# Nanobody Mutants Against an Archaeal Cupin Domain-Containing Protein

## The site and the starting design

A single glutamate is the only acidic residue in a site otherwise made up mostly of small and polar residues. It belongs to a cupin domain-containing protein from Archaea, a member of a family known for its compact beta-barrel fold. Around the glutamate lie glycines, a serine, a threonine, a valine, a proline, a histidine and two glutamines, most of them in loops. Such a surface offers polar groups and exposed backbone, but few large greasy patches.

Target sequence: MSVRIRKLAEEPGEQVTEEGFSGVNNVWVVQKRDEMGPFSSRIFRIEPGGHTDLHSHDREHIAVVIRGTCRVEGNGAVEDVREGSIIAVGKGVNHRFTNTGQKRIALLIMNFFQAPSE

Starting nanobody sequence: EVQLVESGGGLVQAGGSLRLSCVASGITRLSPFMAWYRQPPGNERDWVATIDRLGTYYADSVKGRFTVSRDNAKNTLYLQMNSLEPEDTATYYCWDFGRNIWGQGTLVTVSS

In silico complex, binder last:
């Protein structure tokens, strides 16, 4: 098995066109259909004034701010979190990430799906 | 096929005003998220303003002086630039985020 290297700056990504998203580009790091099992990961690149959908889901995920400062809304709170912050979002928690700054930001999103019970 | 064409640039004295237009052709509507960027001579492209469904957003350097707006019936995005300063000298581009297309740019030169 070789070492495989991808450079984020060279990834074109895909513009997220789903309703509720604005100014968000997606780069898949690991897709759920990949051989990695119950895990997926992507990078959101969010333009100034852009935001993700306000939503919840039935899985936990972790977001890491890898570039810039991100506004996080959730659980009745609003927080501005800077580069290097780790955001844990529980099942059923409504949340939204917003770029209130002047430069593109990037978030690493890690999704963990429940393994089947034995 | 969608093309974006900027116009309204030119030479203006400091303190003056210009209105830039960005007209889309080849399809029926601009994307909900539209932006203006500018590239000063010898520099990278900088964000200026965004308009989306929630509102308008501005870089600190232009806030209070520039206004972004749109006319969906004309498939046109506007940038009203007031109180222009020499530092506003740049080529101005419009960007349709959803389609990921840029216009060719219009040059604004602000003399002292």

The glutamate is E47 of the target. Residues are numbered sequentially along each chain, so nanobody positions may differ from those in standard antibody schemes. Structures and outcomes alike were computed, not measured: effects on binding were judged in silico from how a model rated each interface. Every mutant was compared with the reference, meaning the best design so far, and replaced it only when predicted to be better.

## F97P

F97 sits in CDR3 of the nanobody, and this swap put proline in its place. The starting design had no reliable predicted placement on the target, so no contact could be assigned to the phenylalanine.

The mutant was a poorer predicted binder, and the starting design remained the reference. P97 had no dependable placement either, so contacts cannot explain the result. Proline lacks an aromatic ring and stiffens the backbone, and either change may have contributed.

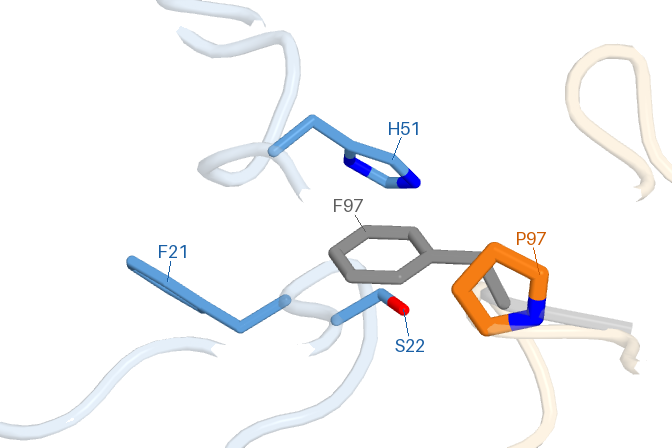
The F97P swap, with the old side chain in gray, the new one in orange and target residues F21, S22 and H51 in blue; the old binder is laid onto the new pose. Throughout, dashed lines are the polar contacts of just the one model drawn; the discussion ignores those that don't recur across predictions.

## F33H

F33 is in CDR1. Histidine kept a ring at this position but made it smaller and more polar. Again, the reference offered no reliable contacts for the original residue.

The swap was expected to reduce affinity, and the reference did not change. With no trustworthy pose before or after, the cause was left open.

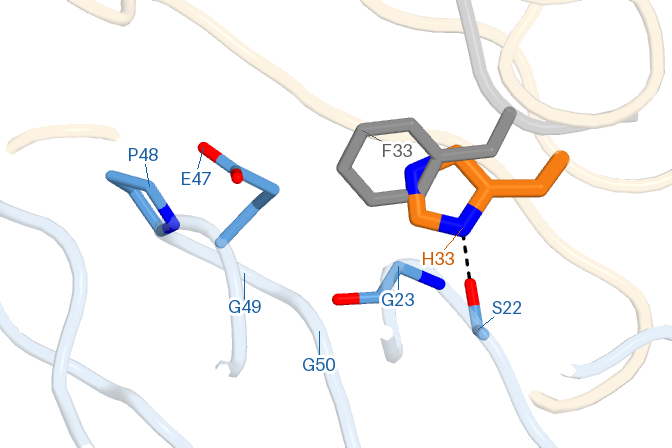
The F33H swap, shown with target residues S22, G23, E47, P48, G49 and G50.

## G98H

G98 neighbors F97 in CDR3. As a glycine it had no side chain to offer the target, and its surroundings in the complex were still unresolved. The swap introduced an imidazole ring.

This mutant was predicted to boost binding and became the new reference. The model now settled on a confident pose, in which H98 rested against T17 of the target. The likely benefit was added contact surface where glycine had supplied none.

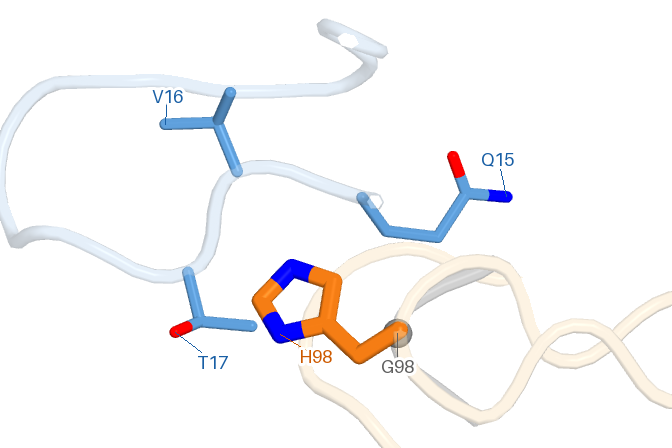
The G98H swap, shown with target residues Q15, V16 and T17.

## D52L + Y57H

Both positions are in CDR2. In the reference, D52 hydrogen-bonded to S22 of the target, while Y57 lay against G49. The double mutant replaced the acid with a nonpolar leucine and the tyrosine with a smaller histidine.

A large predicted loss followed, and the reference was kept. Neither new residue had a dependable contact. Leucine's side chain cannot form the hydrogen bond that D52 made, which may account for part of the loss, but the two swaps were not tested apart.

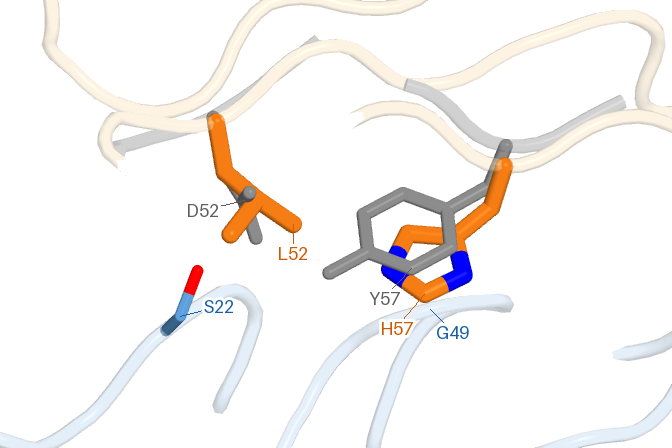
The D52L + Y57H swaps, shown with target residues S22 and G49.

## R53T + L54V

These neighboring CDR2 residues played different roles. R53 had no lasting contact with the target, whereas L54 was in contact with H51. Threonine removed a positive charge at the first position, and valine shortened the nonpolar side chain at the second.

The double mutant was a better predicted binder and became the reference. Yet neither T53 nor V54 held a steady contact, and the one with H51 was gone. The contacts therefore do not explain the gain, nor can it be assigned to either swap.

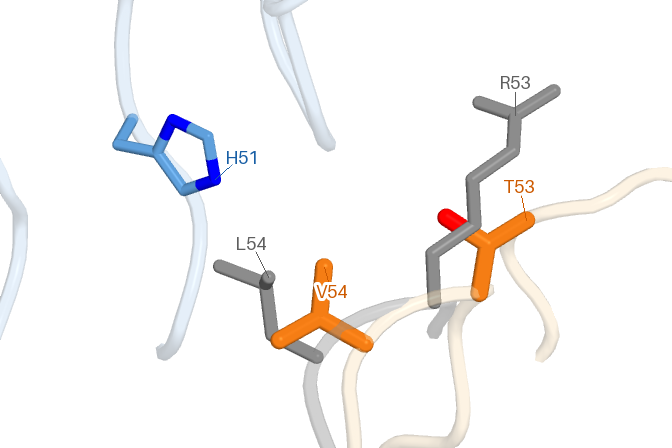
The R53T + L54V swaps, shown with target residue H51.

## F33H with H98, T53 and V54

The CDR1 swap was repeated in the updated reference. Here F33 had a defined role, with its ring against S22, G23 and E47 of the target.

Histidine was predicted to destabilize the complex strongly, so F33 stayed. The confident pose disappeared, leaving no new contacts to read. In this background, the smaller ring may not have made up for the contact surface lost with phenylalanine.

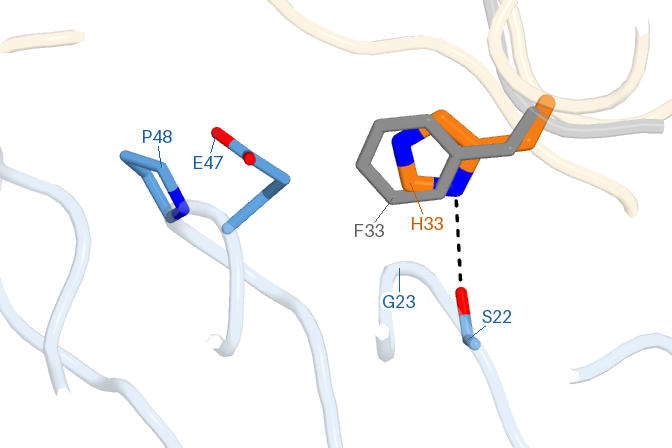
The F33H swap in the updated reference, shown with target residues S22, G23, E47 and P48.

## F97Y

In the reference, F97 was a hub of the CDR3 contact. Its backbone hydrogen-bonded to Q15, and its ring lay against Q15, G23, V24 and E47. Tyrosine retained the aromatic ring and added a hydroxyl group.

The predicted loss was large, and the reference stood. Y97 had no reliable placement. Since the hydroxyl is the only chemical difference, its added size or polarity is the likely source of the trouble.

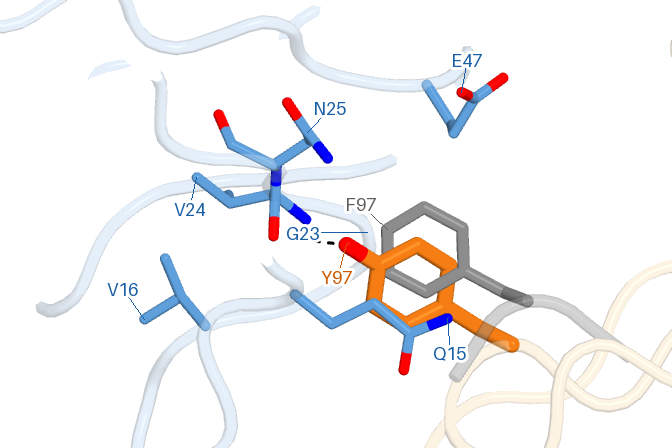
The F97Y swap, shown with target residues Q15, V16, G23, V24, N25 and E47.

## F97Y + H98G

This double mutant paired the same tyrosine with a return to glycine next door. F97 still had its backbone hydrogen bond to Q15 and its ring contacts with Q15, G23, V24 and E47, while H98 rested against T17.

It was expected to reduce affinity markedly, and the reference was unchanged. Neither position kept a dependable contact. Glycine removed the side chain that had met T17, but how much each swap contributed cannot be separated here.

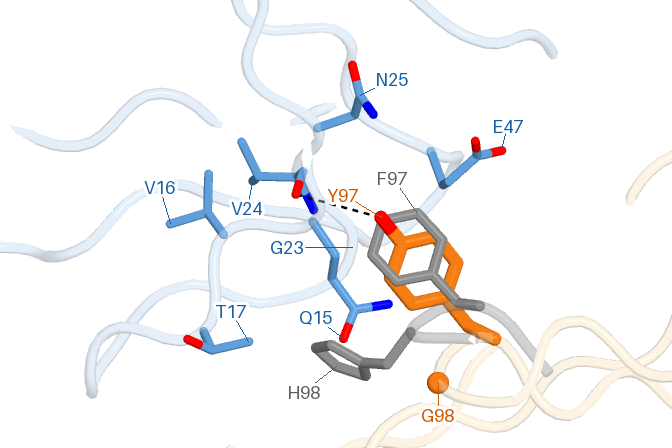
The F97Y + H98G swaps, shown with target residues Q15, V16, T17, G23, V24, N25 and E47.

## T50Y

T50, in CDR2, made only a marginal contact with P48 of the target. Tyrosine brought a much larger aromatic side chain to the same place.

The mutant was a far poorer predicted binder, and threonine was retained. No reliable pose remained. A plausible reason is bulk: the small threonine may have fitted a space that tyrosine could not.

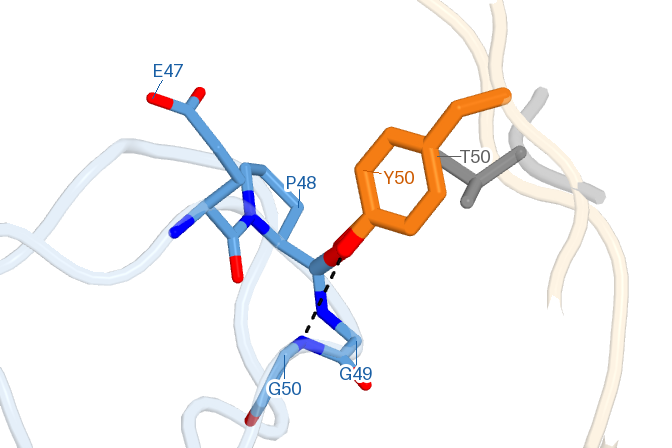
The T50Y swap, shown with target residues E47, P48, G49 and G50.

## H98L

This swap tested a nonpolar side chain in place of the histidine that met T17. Leucine also has substantial size, but it lacks the polar aromatic ring.

It was predicted to diminish binding severely, and H98 was kept. L98 had no trustworthy contact with the target. Filling space was apparently not enough, and leucine's nonpolar character may have suited the polar T17 less well.

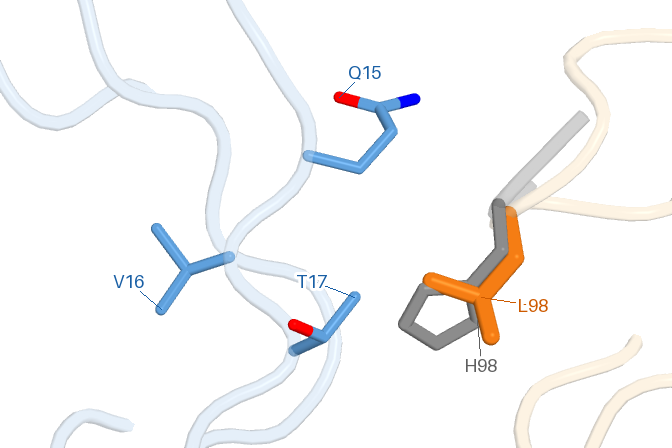
The H98L swap, shown with target residues Q15, V16 and T17.

## F97W + N100T

F97 had the same backbone hydrogen bond and ring contacts as before, while N100, also in CDR3, only grazed Q15. Tryptophan enlarged the aromatic group at 97, and threonine replaced the amide at 100 with a shorter side chain.

The pair brought a large predicted loss, leaving the reference in place. Neither replacement had a reliable contact. Tryptophan's extra bulk is one possible cause, but the change at 100 came with it and the two effects remain entangled.

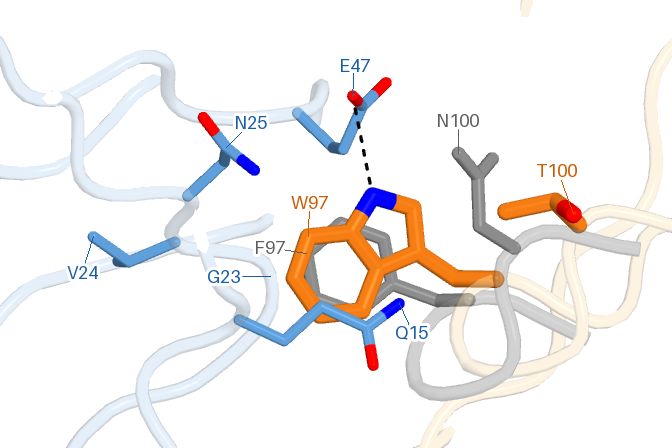
The F97W + N100T swaps, shown with target residues Q15, G23, V24, N25 and E47.

## F97R

Arginine replaced the F97 ring, which touched Q15, G23, V24 and E47, with a long, positively charged chain. The acidic E47 nearby could in principle attract such a charge.

Even so, the mutant was predicted to destabilize the complex strongly, and F97 remained. No dependable pose was found. Any attraction to E47 evidently did not repay the loss of the uncharged aromatic ring.

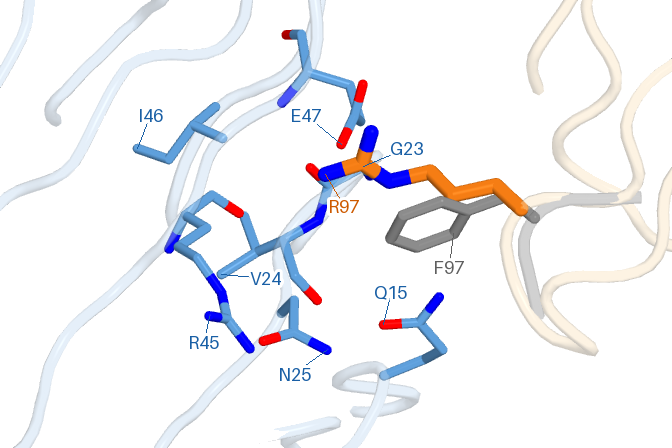
The F97R swap, with the variant laid onto the earlier design's pose, shown with target residues Q15, G23, V24, N25, R45, I46 and E47.

## D52N

D52 hydrogen-bonded to S22 of the target. Asparagine is close to aspartate in size but exchanges its negative charge for a neutral amide.

The swap was expected to enhance affinity, and the mutant became the new reference. N52 kept the hydrogen bond to S22 and added one to the backbone of G49. Elsewhere, N100 moved into fuller contact with Q15. The neutral amide probably suited this polar, backbone-rich patch better than the charged acid.

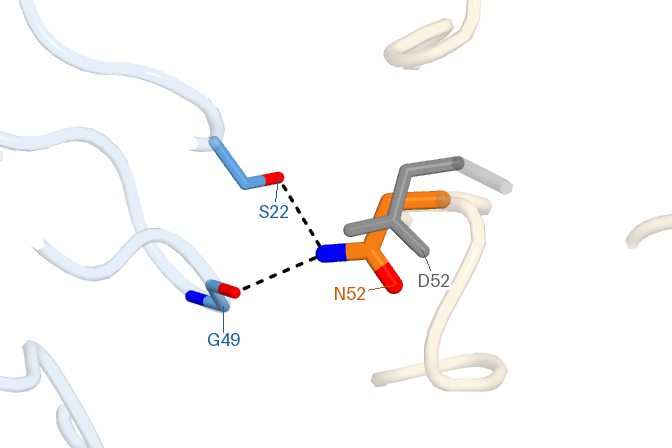
The D52N swap, shown with target residues S22 and G49.

## N100T

With N52 in place, N100 lay against Q15 of the target. This time threonine was introduced at position 100 alone.

The result was a large predicted loss, and the asparagine stayed. T100 had no reliable placement. The shorter side chain, which lacks an amide, was probably a poorer partner for Q15.

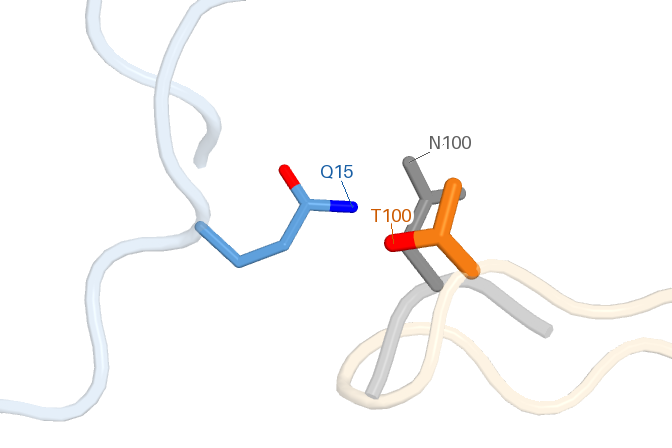
The N100T swap, shown with target residue Q15.

## F33G

F33 still rested against S22, G23 and E47. Glycine removed its side chain altogether.

This mutant was a poorer predicted binder, though the drop was not among the large ones, and the reference held. The pose shifted, leaving G33 with only a slight contact with S22. The nanobody's R29 gained a salt bridge to the target's E19, T50 met G49 and V54 met H51, but F97 lost its contacts with Q15 and V24. The new contacts apparently did not compensate for the missing ring and the weakened CDR3 contact.

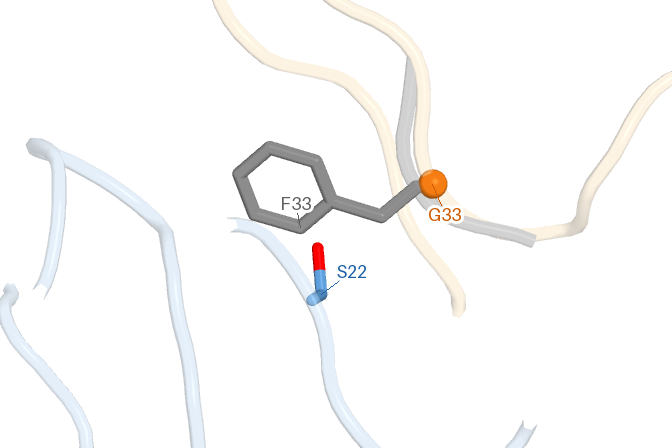
The F33G swap, with the old binder laid onto the new pose, shown with target residue S22.

## F33H with N52

Histidine was then tried again at position 33, where the phenylalanine ring lay against S22, G23 and E47. The reference differed from that of the previous F33H attempt only by D52N.

Now the swap brought a predicted gain, and the mutant became the reference. H33 hydrogen-bonded to S22 and to the backbone of G23, and also lay against G23. N52 gained contact with S22, and V54 with H51. A polar ring could use hydrogen-bonding groups that phenylalanine could not. The outcome evidently depended on having N52 rather than D52, although the contacts do not show why.

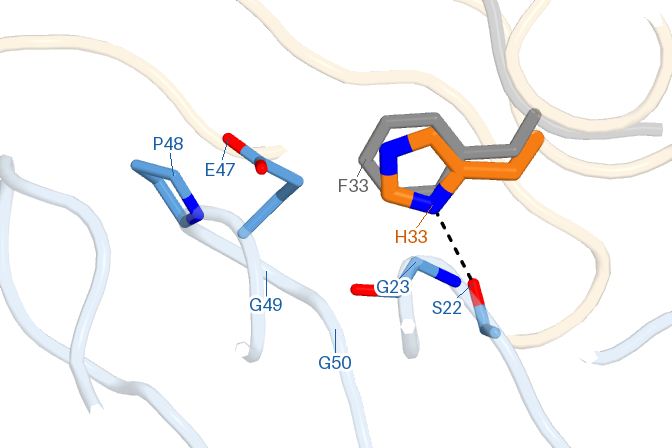
The F33H swap in the reference carrying N52, shown with target residues S22, G23, E47, P48, G49 and G50.

## F97Y with H33 and N52

Tyrosine was also retested at position 97. F97 continued to pair its backbone with Q15 and to hold its ring against Q15, G23, V24 and E47.

The mutant was predicted to diminish binding, so the reference was unchanged. This time the pose survived: Y97 kept every one of those contacts and added hydrogen bonds to the backbone of V24 and N25. The contact pattern therefore does not explain the loss. A cost of burying the polar hydroxyl is possible, but unproven.

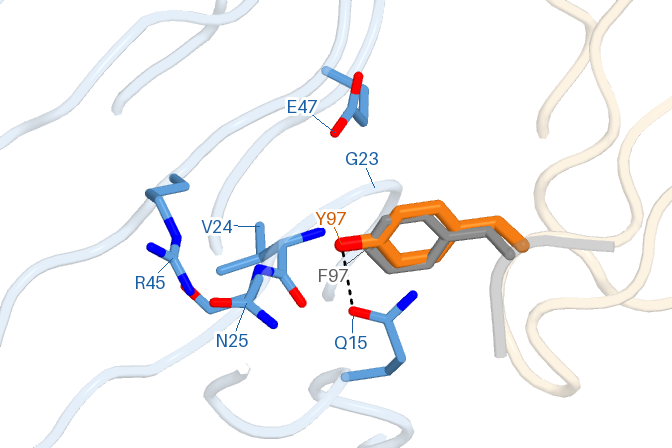
The F97Y swap in the reference carrying H33 and N52, shown with target residues Q15, G23, V24, N25, R45 and E47.

## The best design

The overall best was the mutant carrying F33H + D52N + R53T + L54V + G98H. It was a far better predicted binder than the starting design, with a confident interface; whether it binds in reality is unknown.

Final nanobody sequence: EVQLVESGGGLVQAGGSLRLSCVASGITRLSPHMAWYRQPPGNERDWVATINTVGTYYADSVKGRFTVSRDNAKNTLYLQMNSLEPEDTATYYCWDFHRNIWGQGTLVTVSS

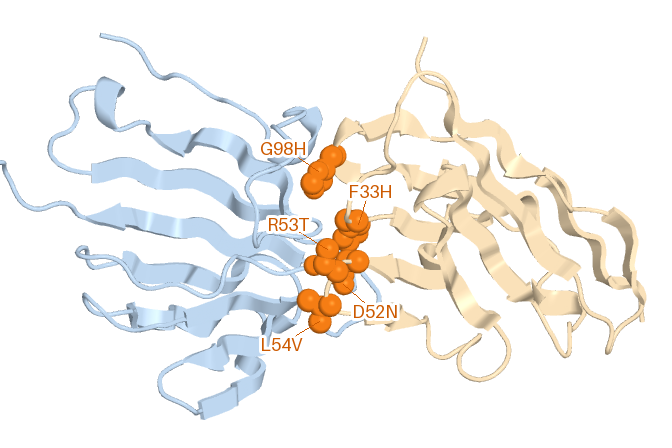
The whole final complex, with the target in pale blue, the binder in pale orange and the side chains that differ from the start as orange spheres.

## What this target wants from a binder

The predictions favor a CDR3 anchored by phenylalanine at 97, against Q15, G23, V24 and E47. Proline, tyrosine and arginine were each predicted to be worse there, as was tryptophan when combined with N100T. An uncharged aromatic ring without a hydroxyl is the best-supported choice, and extra hydrogen bonds do not guarantee a gain. Beside it, histidine at 98 is favored against T17 over glycine or leucine, and asparagine at 100 over threonine against Q15.

At the polar patch around S22, G23 and G49, the predictions favor side chains that can hydrogen-bond without carrying a charge. Asparagine at 52 did better than aspartate; leucine fared badly, though only alongside Y57H. Histidine at 33 is favored with N52 present, but not in the earlier backgrounds with D52, so these two positions should be designed together.

Threonine at 50, which hydrogen-bonded to the backbone of P48 in the final model, should stay small, since tyrosine was predicted to be much worse. T53 and V54 are favored as a pair, without clear credit to either. Y37 and W95 at E47, W47 at P48 and Q102, and D60 at Q102 complete the modelled interface. They were never varied, so keeping them is a cautious choice rather than a tested rule.